# A helical minibinder against an acidic β-sheet face

A lone arginine stands among the acidic side chains of this site on a type 1 periplasmic binding fold superfamily protein from Flavobacteriaceae. Around it, β-strands present valines, threonines and a phenylalanine, while aspartates extend into the neighboring loop and helix.

Target sequence, possibly one domain of the protein: MKTIKFYAMTVMAIAMLASCSDDDDTPEVVEEEEAITRIVLTFINQADANDTVVLTWDDTNGDEEVDDNEKTVVGEFTANGTYDAEIGLFNEDEDFLDEDILADQAGIDAHFFVYASTLDFTSMMRASDDYTRTDNNKLGVKTVWTAGAAGTGSISIELHHESPNVDDSTGFGTAAGDDTDIDISFNAEIQ

Starting minibinder, 63 residues: MSLLEIVKAEMRPILREIGEILREIREAVRERYKGDDSEEVKKVIAFIYGLENIVPILIRAAR

Co-folded model of the target and the binder:
């Protein structure tokens, strides 16, 4: 316990020293607005909380391009399992989703998640307690996925910004336009 | 204030502290295995990110 708190203090001190060594008197340009540097989609089996799948992208080189080395998948879906899923978006250590999208209705109304998969998901729905846009479409932060037959395939995630037309008539959703804040695909498996 | 509201209000700062500890563990793993691009290290980091993602989910549920 004390060792972990010691590491935290040490890391903060090192970061402060690095900032000071930059020798710029005005560090006002420290935070980049609307930058997403990490995406985490977490699936938890409703029947077994030890059965999880985690899709992770982490921008390790700052170029906004999605490289295979920057994507990691942990776990596999269990055939016929039903999973609660919730997406997280981060700007370094800041919760971008909570602060920049969910903070008010204007942020919710400006965004829409679109999912797709080549795997045999027999049901995919936006959760009943998901965030709802003023146009009555659900945002897609909270979803429920039911795995079917075993296989390998992809799961893709898009985050659309100010799409002129969104549609949640399927849980996967659709959106007009190509103004995406996120467009990423992961290799995954049902077993 | 109801008991439930009191417990929720007490839980949120504890959950934030847990999130900070998870971040510290991830940073320690990155430093310990700096330059190691193996799938095993990547999976450990991704597992910790999965845990870090659960924290804000719980905080929002406690609002």
């Amino acid at each position: 316990m004390k060792t972990i708190k010691f590491y935290a203090m040490t890391v903060m001190a090192i970061a402060m020293l690095a900032s000071c060594s930059d020798d710029d008197d005005t560090p006002e340009v420290v935070e980049e607005e609307e930058a997403i540097t990490r995406i985490v989609l977490t699936f938890i089996n409703q029947a077994d909380a030890n059965d999880t799948v985690v899709l992770t992208w982490d921008d390790t080189n700052g170029d906004e391009e999605v490289d295979d080395n920057e994507k990691t998948v942990v776990g596999e879906f269990t055939a016929n399992g039903t999973y609660d899923a919730e997406i997280g978006l981060f700007n370094e250590d800041e919760d971008f989703l909570d602060e920049d999208i969910l903070a008010d209705q204007a942020g919710i109304d400006a965004h829409f998640f679109v999912y797709a998969s080549t795997l045999d998901f027999t049901s995919m729905m936006r959760a009943s307690d998901d965030y709802t846009r003023t146009d009555n479409n659900k945002l897609g932060v909270k979803t429920v996925w039911t795995a079917g037959a075993a296989g390998t395939g992809s799961i893709s995630i898009e985050l659309h910004h100010e799409s002129p037309n969104v549609d949640d008539s399927t849980g996967f959703g659709t959106a007009a336009g190509d103004d995406t804040d996120i467009d990423i695909s992961f290799n995954a498996e049902i077993q | 204030m109801s008991l439930l509201e009191i417990v929720k209000a007490e839980m949120r700062p504890i959950l934030r502290e847990i999130g900070e500890i998870l971040r510290e563990i991830r940073e320690a793993v990155r430093e310990r295995y700096k330059g190691d691009d193996s799938e095993e290290v990547k999976k450990v980091i991704a597992f910790i990110y999965g845990l870090e993602n659960i924290v804000p989910i719980l905080i929002r549920a406690a609002r």

All structures here were predicted, and every effect was calculated from the modelled interface rather than measured. Each design was made from the template, meaning the best design up to that point.

In the starting model, the binder's second helix lay across the target's strands, and its first helix offered arginines to target D58 and D93.

## Helix 2 over the threonine and valine strand

K43->E was expected to reduce affinity sharply. Binder K43, in helix 2, had rested against target V74, and with glutamate there the binder could no longer be placed reliably. The lysine had no salt bridge to lose, but its long hydrocarbon stem suits a valine neighbor. Glutamate shortens that stem and brings negative charge toward an acidic protein, and either change may have mattered.

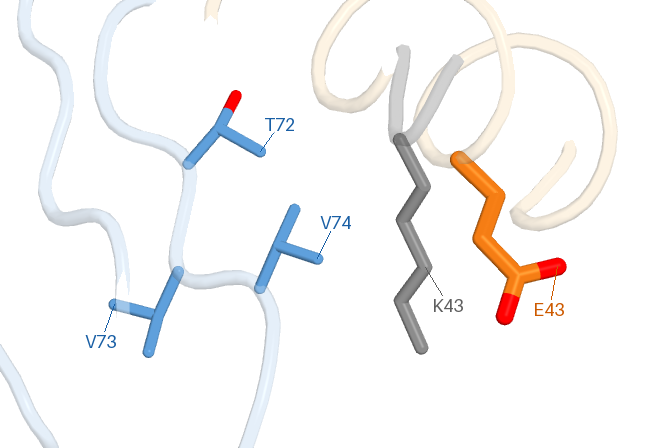
K43->E beside target T72, V73 and V74, with the old side chain in gray, the new one in orange and target residues in blue. In every panel, a dashed line is a polar contact in that particular model; the text goes by what most predictions agree on, which may be fewer bonds.

A46->I, about a turn along the helix, was strongly disfavored by the calculation. The methyl group of binder A46 had sat against target T72, whereas the mutant had no dependable binding mode. Alanine lets a helix approach a sheet closely, so the branched isoleucine probably needed more room than was available.

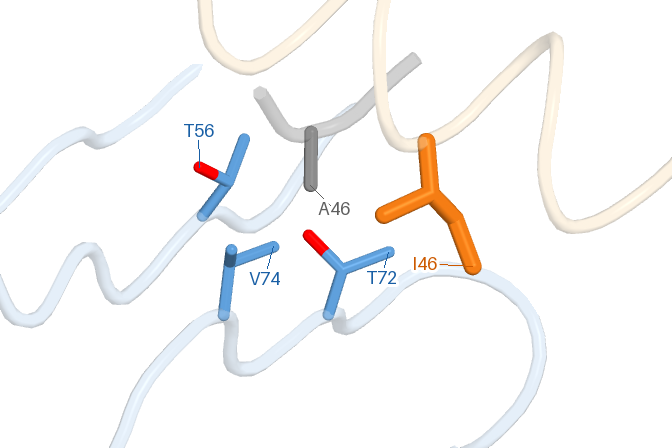
A46->I with target T56, T72 and V74.

## Side chains facing the aspartates

With R23->Y, predicted affinity decreased steeply. Binder R23, in helix 1, had leaned on D93 in a target loop, and the tyrosine design gave only an uncertain complex. Although the original contact was not a salt bridge, a flexible, positive side chain is plausibly a better neighbor for aspartate than a neutral ring.

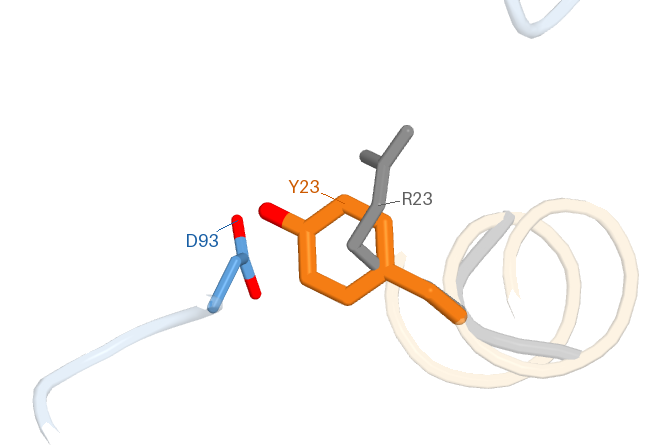
R23->Y near target D93, with the variant laid onto the template's pose.

R63->K made the modelled interaction much weaker. The binder's C-terminal arginine had formed a salt bridge with target D98, and no convincing arrangement emerged with lysine. Because the charge was preserved, the result suggests that arginine's reach or its broad hydrogen-bonding group mattered.

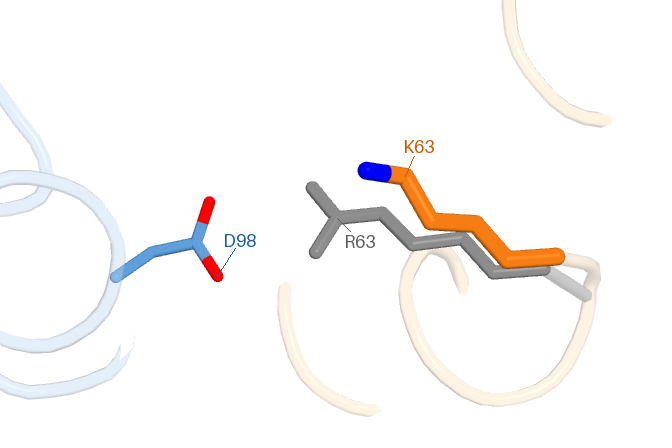
R63->K superimposed on the template's pose, next to target D98.

Y49->N was expected to hurt badly. Binder Y49, in helix 2, had lain against target R38, T56 and D58 and made a hydrogen bond to D58. The mutant's position was unresolved. Asparagine can form hydrogen bonds too, but it is probably too short to reach the same partner and cannot cover the surface that the ring did.

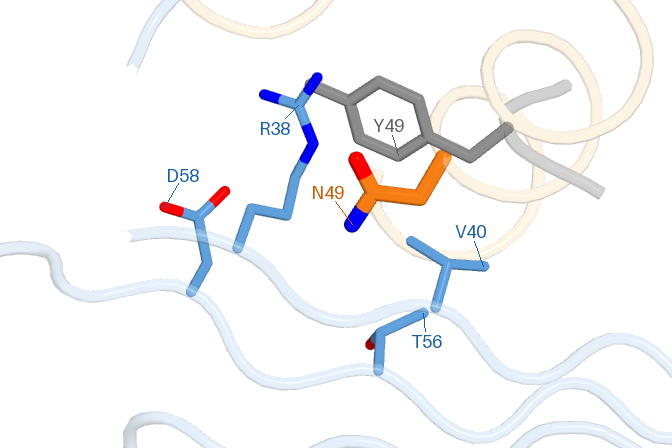
Y49->N among target R38, V40, T56 and D58.

The calculation heavily disfavored R23->K + R26->H. Both binder arginines had met target D93, R26 through a salt bridge, and the double mutant could not be docked with any certainty. Histidine is shorter and mostly neutral, so it would be a poor replacement in that bridge, though its effect cannot be separated from the lysine's.

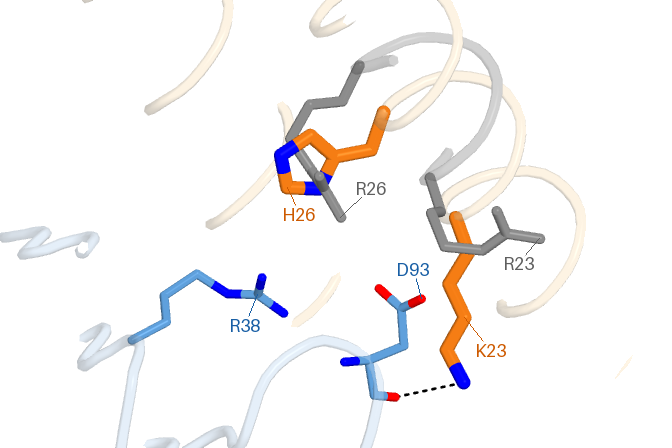
R23->K + R26->H with target R38 and D93.

R26->L, made alone, greatly decreased predicted affinity. Binder R26 had been in a mixed environment, paired with target D93 but close to the like charge of target R38. Leucine would remove both the attraction and the repulsion, and it left no trustworthy complex. The salt bridge was apparently worth more than relief from the nearby positive charge. The starting design remained the template.

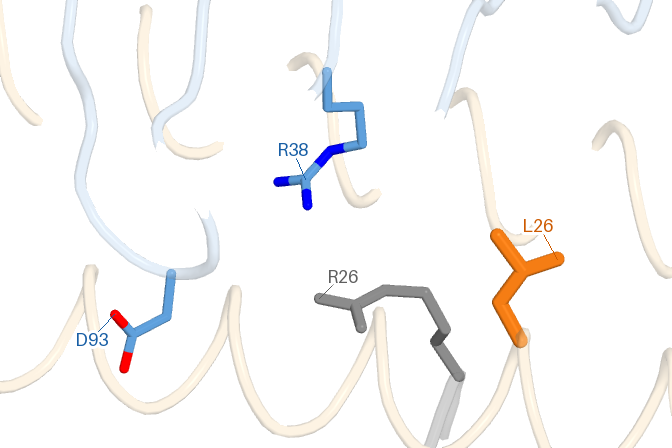
R26->L alongside target R38 and D93.

## The sheet-facing side of helix 2

L4->E + F47->M was expected to enhance affinity, and this design became the template. Binder position 4, in helix 1, had no persistent target contact before or after. In helix 2, F47 had only grazed target V74, whereas M47 settled against it, and binder N53 gained a contact with target F90. A flexible methionine may fit the valine better than a rigid ring does. That is the more visible explanation, but neither mutation was tested alone, so the credit belongs to the pair.

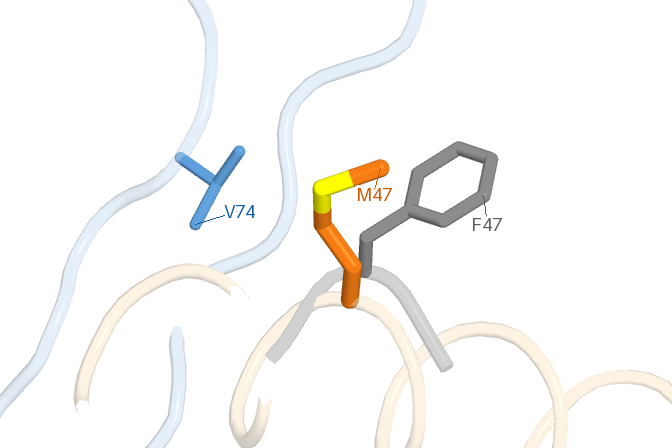
F47->M next to target V74.

The modelled interaction became far weaker with Y49->F + E52->I. Binder Y49 had kept its contacts with target R38, T56 and D58, while binder E52 had no regular partner. The mutant's placement was unreliable. Phenylalanine retains the ring but lacks the hydroxyl for bonding to D58. Together with the asparagine result, this suggests that the whole tyrosine was useful, although the isoleucine could also have caused the loss.

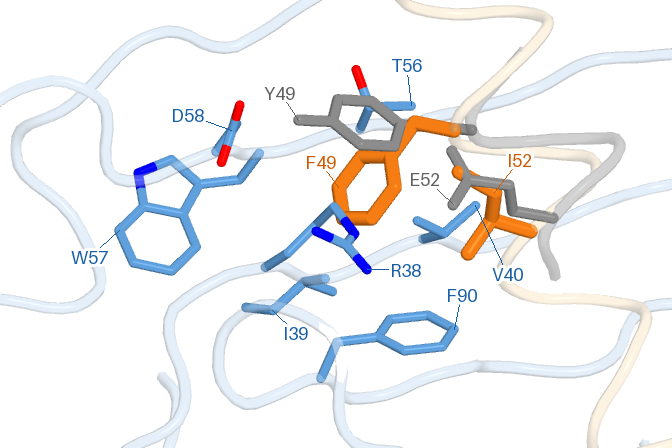
Y49->F + E52->I laid onto the template's pose, with target residues including R38, V40, T56, D58 and F90.

E17->W + A46->V was expected to reduce affinity severely. Binder E17, in helix 1, had made no lasting contact, while A46 in this template sat against both target T56 and T72. No well-defined complex resulted. Crowding by valine would agree with the earlier isoleucine result, but a contribution from the tryptophan cannot be excluded.

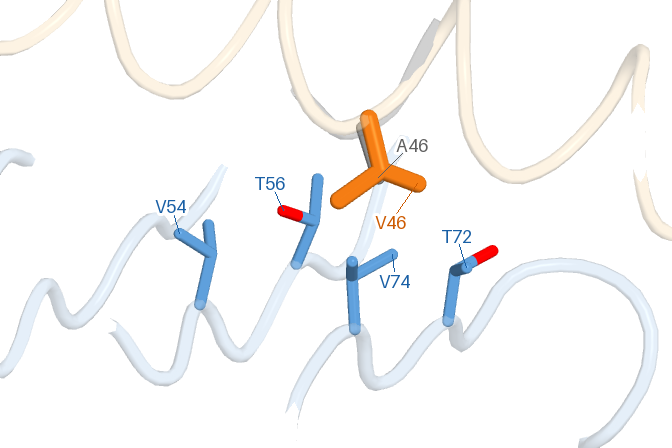
A46->V facing target V54, T56, T72 and V74.

For R23->S + I57->V, predicted affinity fell a long way. Binder R23 had touched target D93, and I57 in helix 2 had rested on target E86. Both replacements are smaller, and serine also gives up a positive charge, so both contacts may have suffered. The new model was too uncertain to show which mattered more.

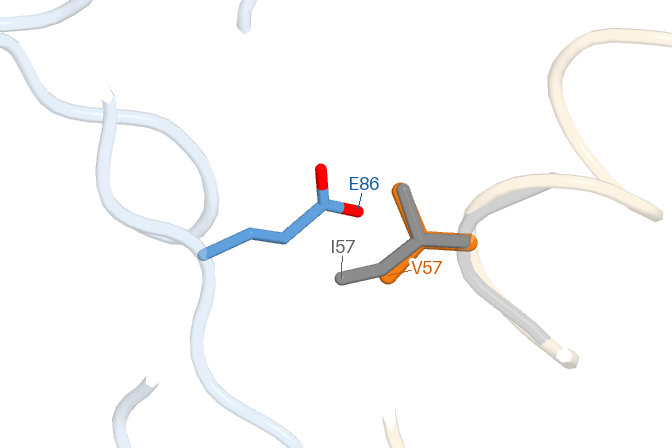
I57->V near target E86, overlaid on the template's pose.

## Helix 1 away from the contact surface

P13->G was favored by the calculation and was carried into the template. Neither proline nor glycine at this binder position made a consistent contact with the target, so the contacts do not explain the gain. Proline interrupts a helix's backbone hydrogen bonding, and its removal may have let helix 1 relax, although glycine is itself a poor helix former.

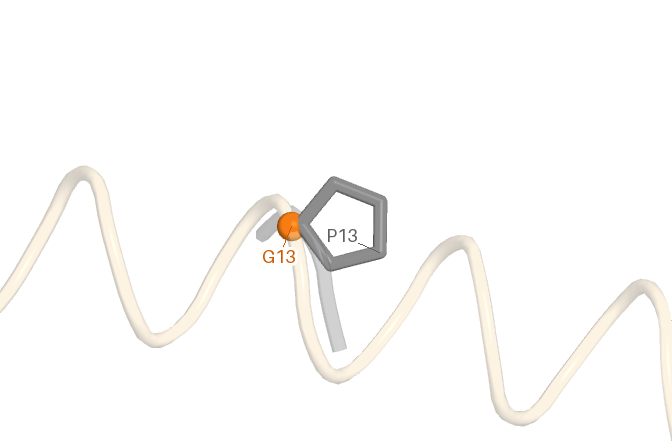
P13->G, with no target residue close enough to be drawn.

E5->Q left predicted affinity essentially unchanged, and the template kept its glutamate. Neither side chain engaged the target from this spot near the binder's N terminus, which is consistent with the charge there mattering little.

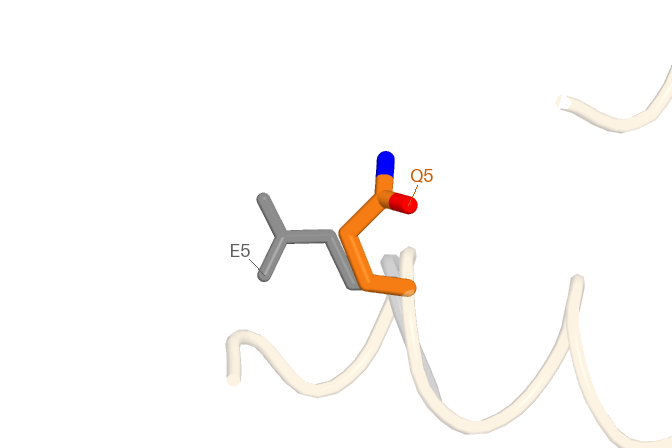
E5->Q, with no target residue within drawing range.

## Helix 2 around target F90 and E86

With P56->A, the modelled interaction grew stronger, and the design became the template. Binder P56 had pressed against target F90, while alanine only brushed F90 and D95. New contacts appeared elsewhere, between binder I54 and target T42 and between binder R60 and target D98. Replacing proline with a good helix former probably let helix 2 seat itself better, outweighing the lighter contact at position 56.

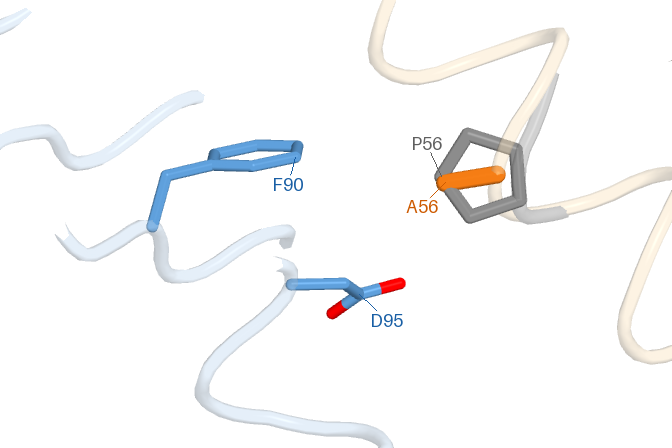
P56->A beside target F90 and D95.

A46->L + A56->F was expected to hurt greatly. Binder A46 had fitted against target T56 and T72, and A56 had skimmed target F90 and D95. With both enlarged, the binder had no clear position on the target. The phenylalanine was not tested separately, but every design with a larger residue at position 46 fared much worse, which points to a tight space there.

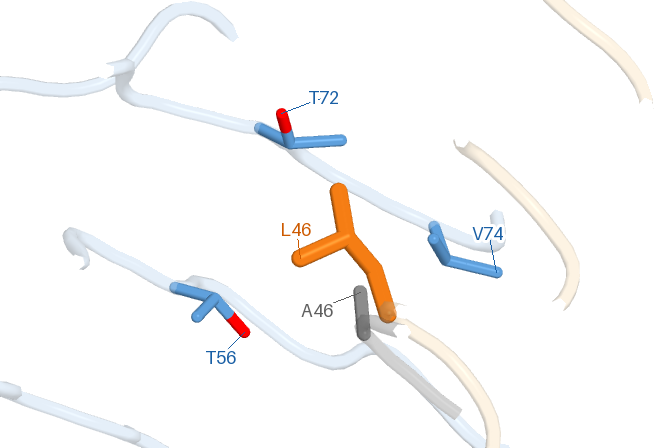
A46->L opposite target T56, T72 and V74.

N53->I + R63->K brought a large decrease in predicted affinity. Binder N53 had lain against target V40 and made hydrogen bonds to T42 and to the backbone of V40 and E86, while binder R63 had paired with target D98. The mutant gave no reliable complex. An isoleucine side chain cannot make those hydrogen bonds, but R63->K had been very damaging alone, so the cost of replacing N53 remains unknown.

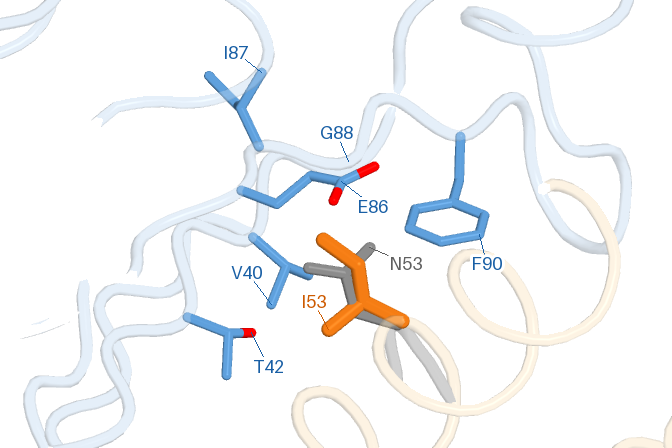
N53->I placed on the template's pose, among target V40, T42, E86, I87, G88 and F90.

## The interface as a whole

The best design carried L4->E + P13->G + F47->M + P56->A. Its interface was predicted with confidence, and its predicted affinity was far higher than that of the starting design.

Final sequence: MSLEEIVKAEMRGILREIGEILREIREAVRERYKGDDSEEVKKVIAMIYGLENIVAILIRAAR

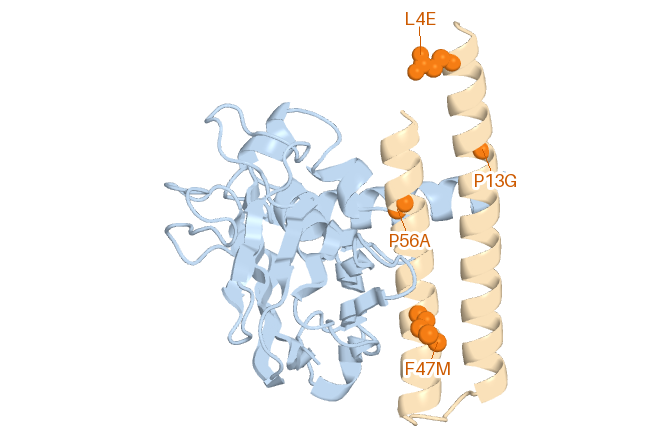
The final complex, with the target in pale blue, the binder in pale orange and the side chains that differ from the start as orange spheres.

Against this target, the predictions favor a helix lying close to the sheet. On the binder, that means a small alanine at 46 over target T56 and T72, and a tyrosine at 49 that meets target R38 and hydrogen-bonds to D58. Long, flexible side chains suit the area over target V74, with lysine at 43 and methionine at 47, the latter tested only alongside L4->E. The best model also used binder N53 for hydrogen bonds to the strands, I54 against target T42 and I44, and I57 against target E86, though no design isolated their contributions.

Around that center, the predictions favor keeping arginines opposite the target's acids: binder R23 and R26 at D93, and R63 at D98, where even lysine was disfavored. Binder R30 paired with target D58, and binder R60 with target E86 and D95, but neither was varied. The calculations argue against negative charge at binder position 43, added bulk at 46, trimming Y49, replacing the tested arginines, and keeping the helical prolines at 13 and 56.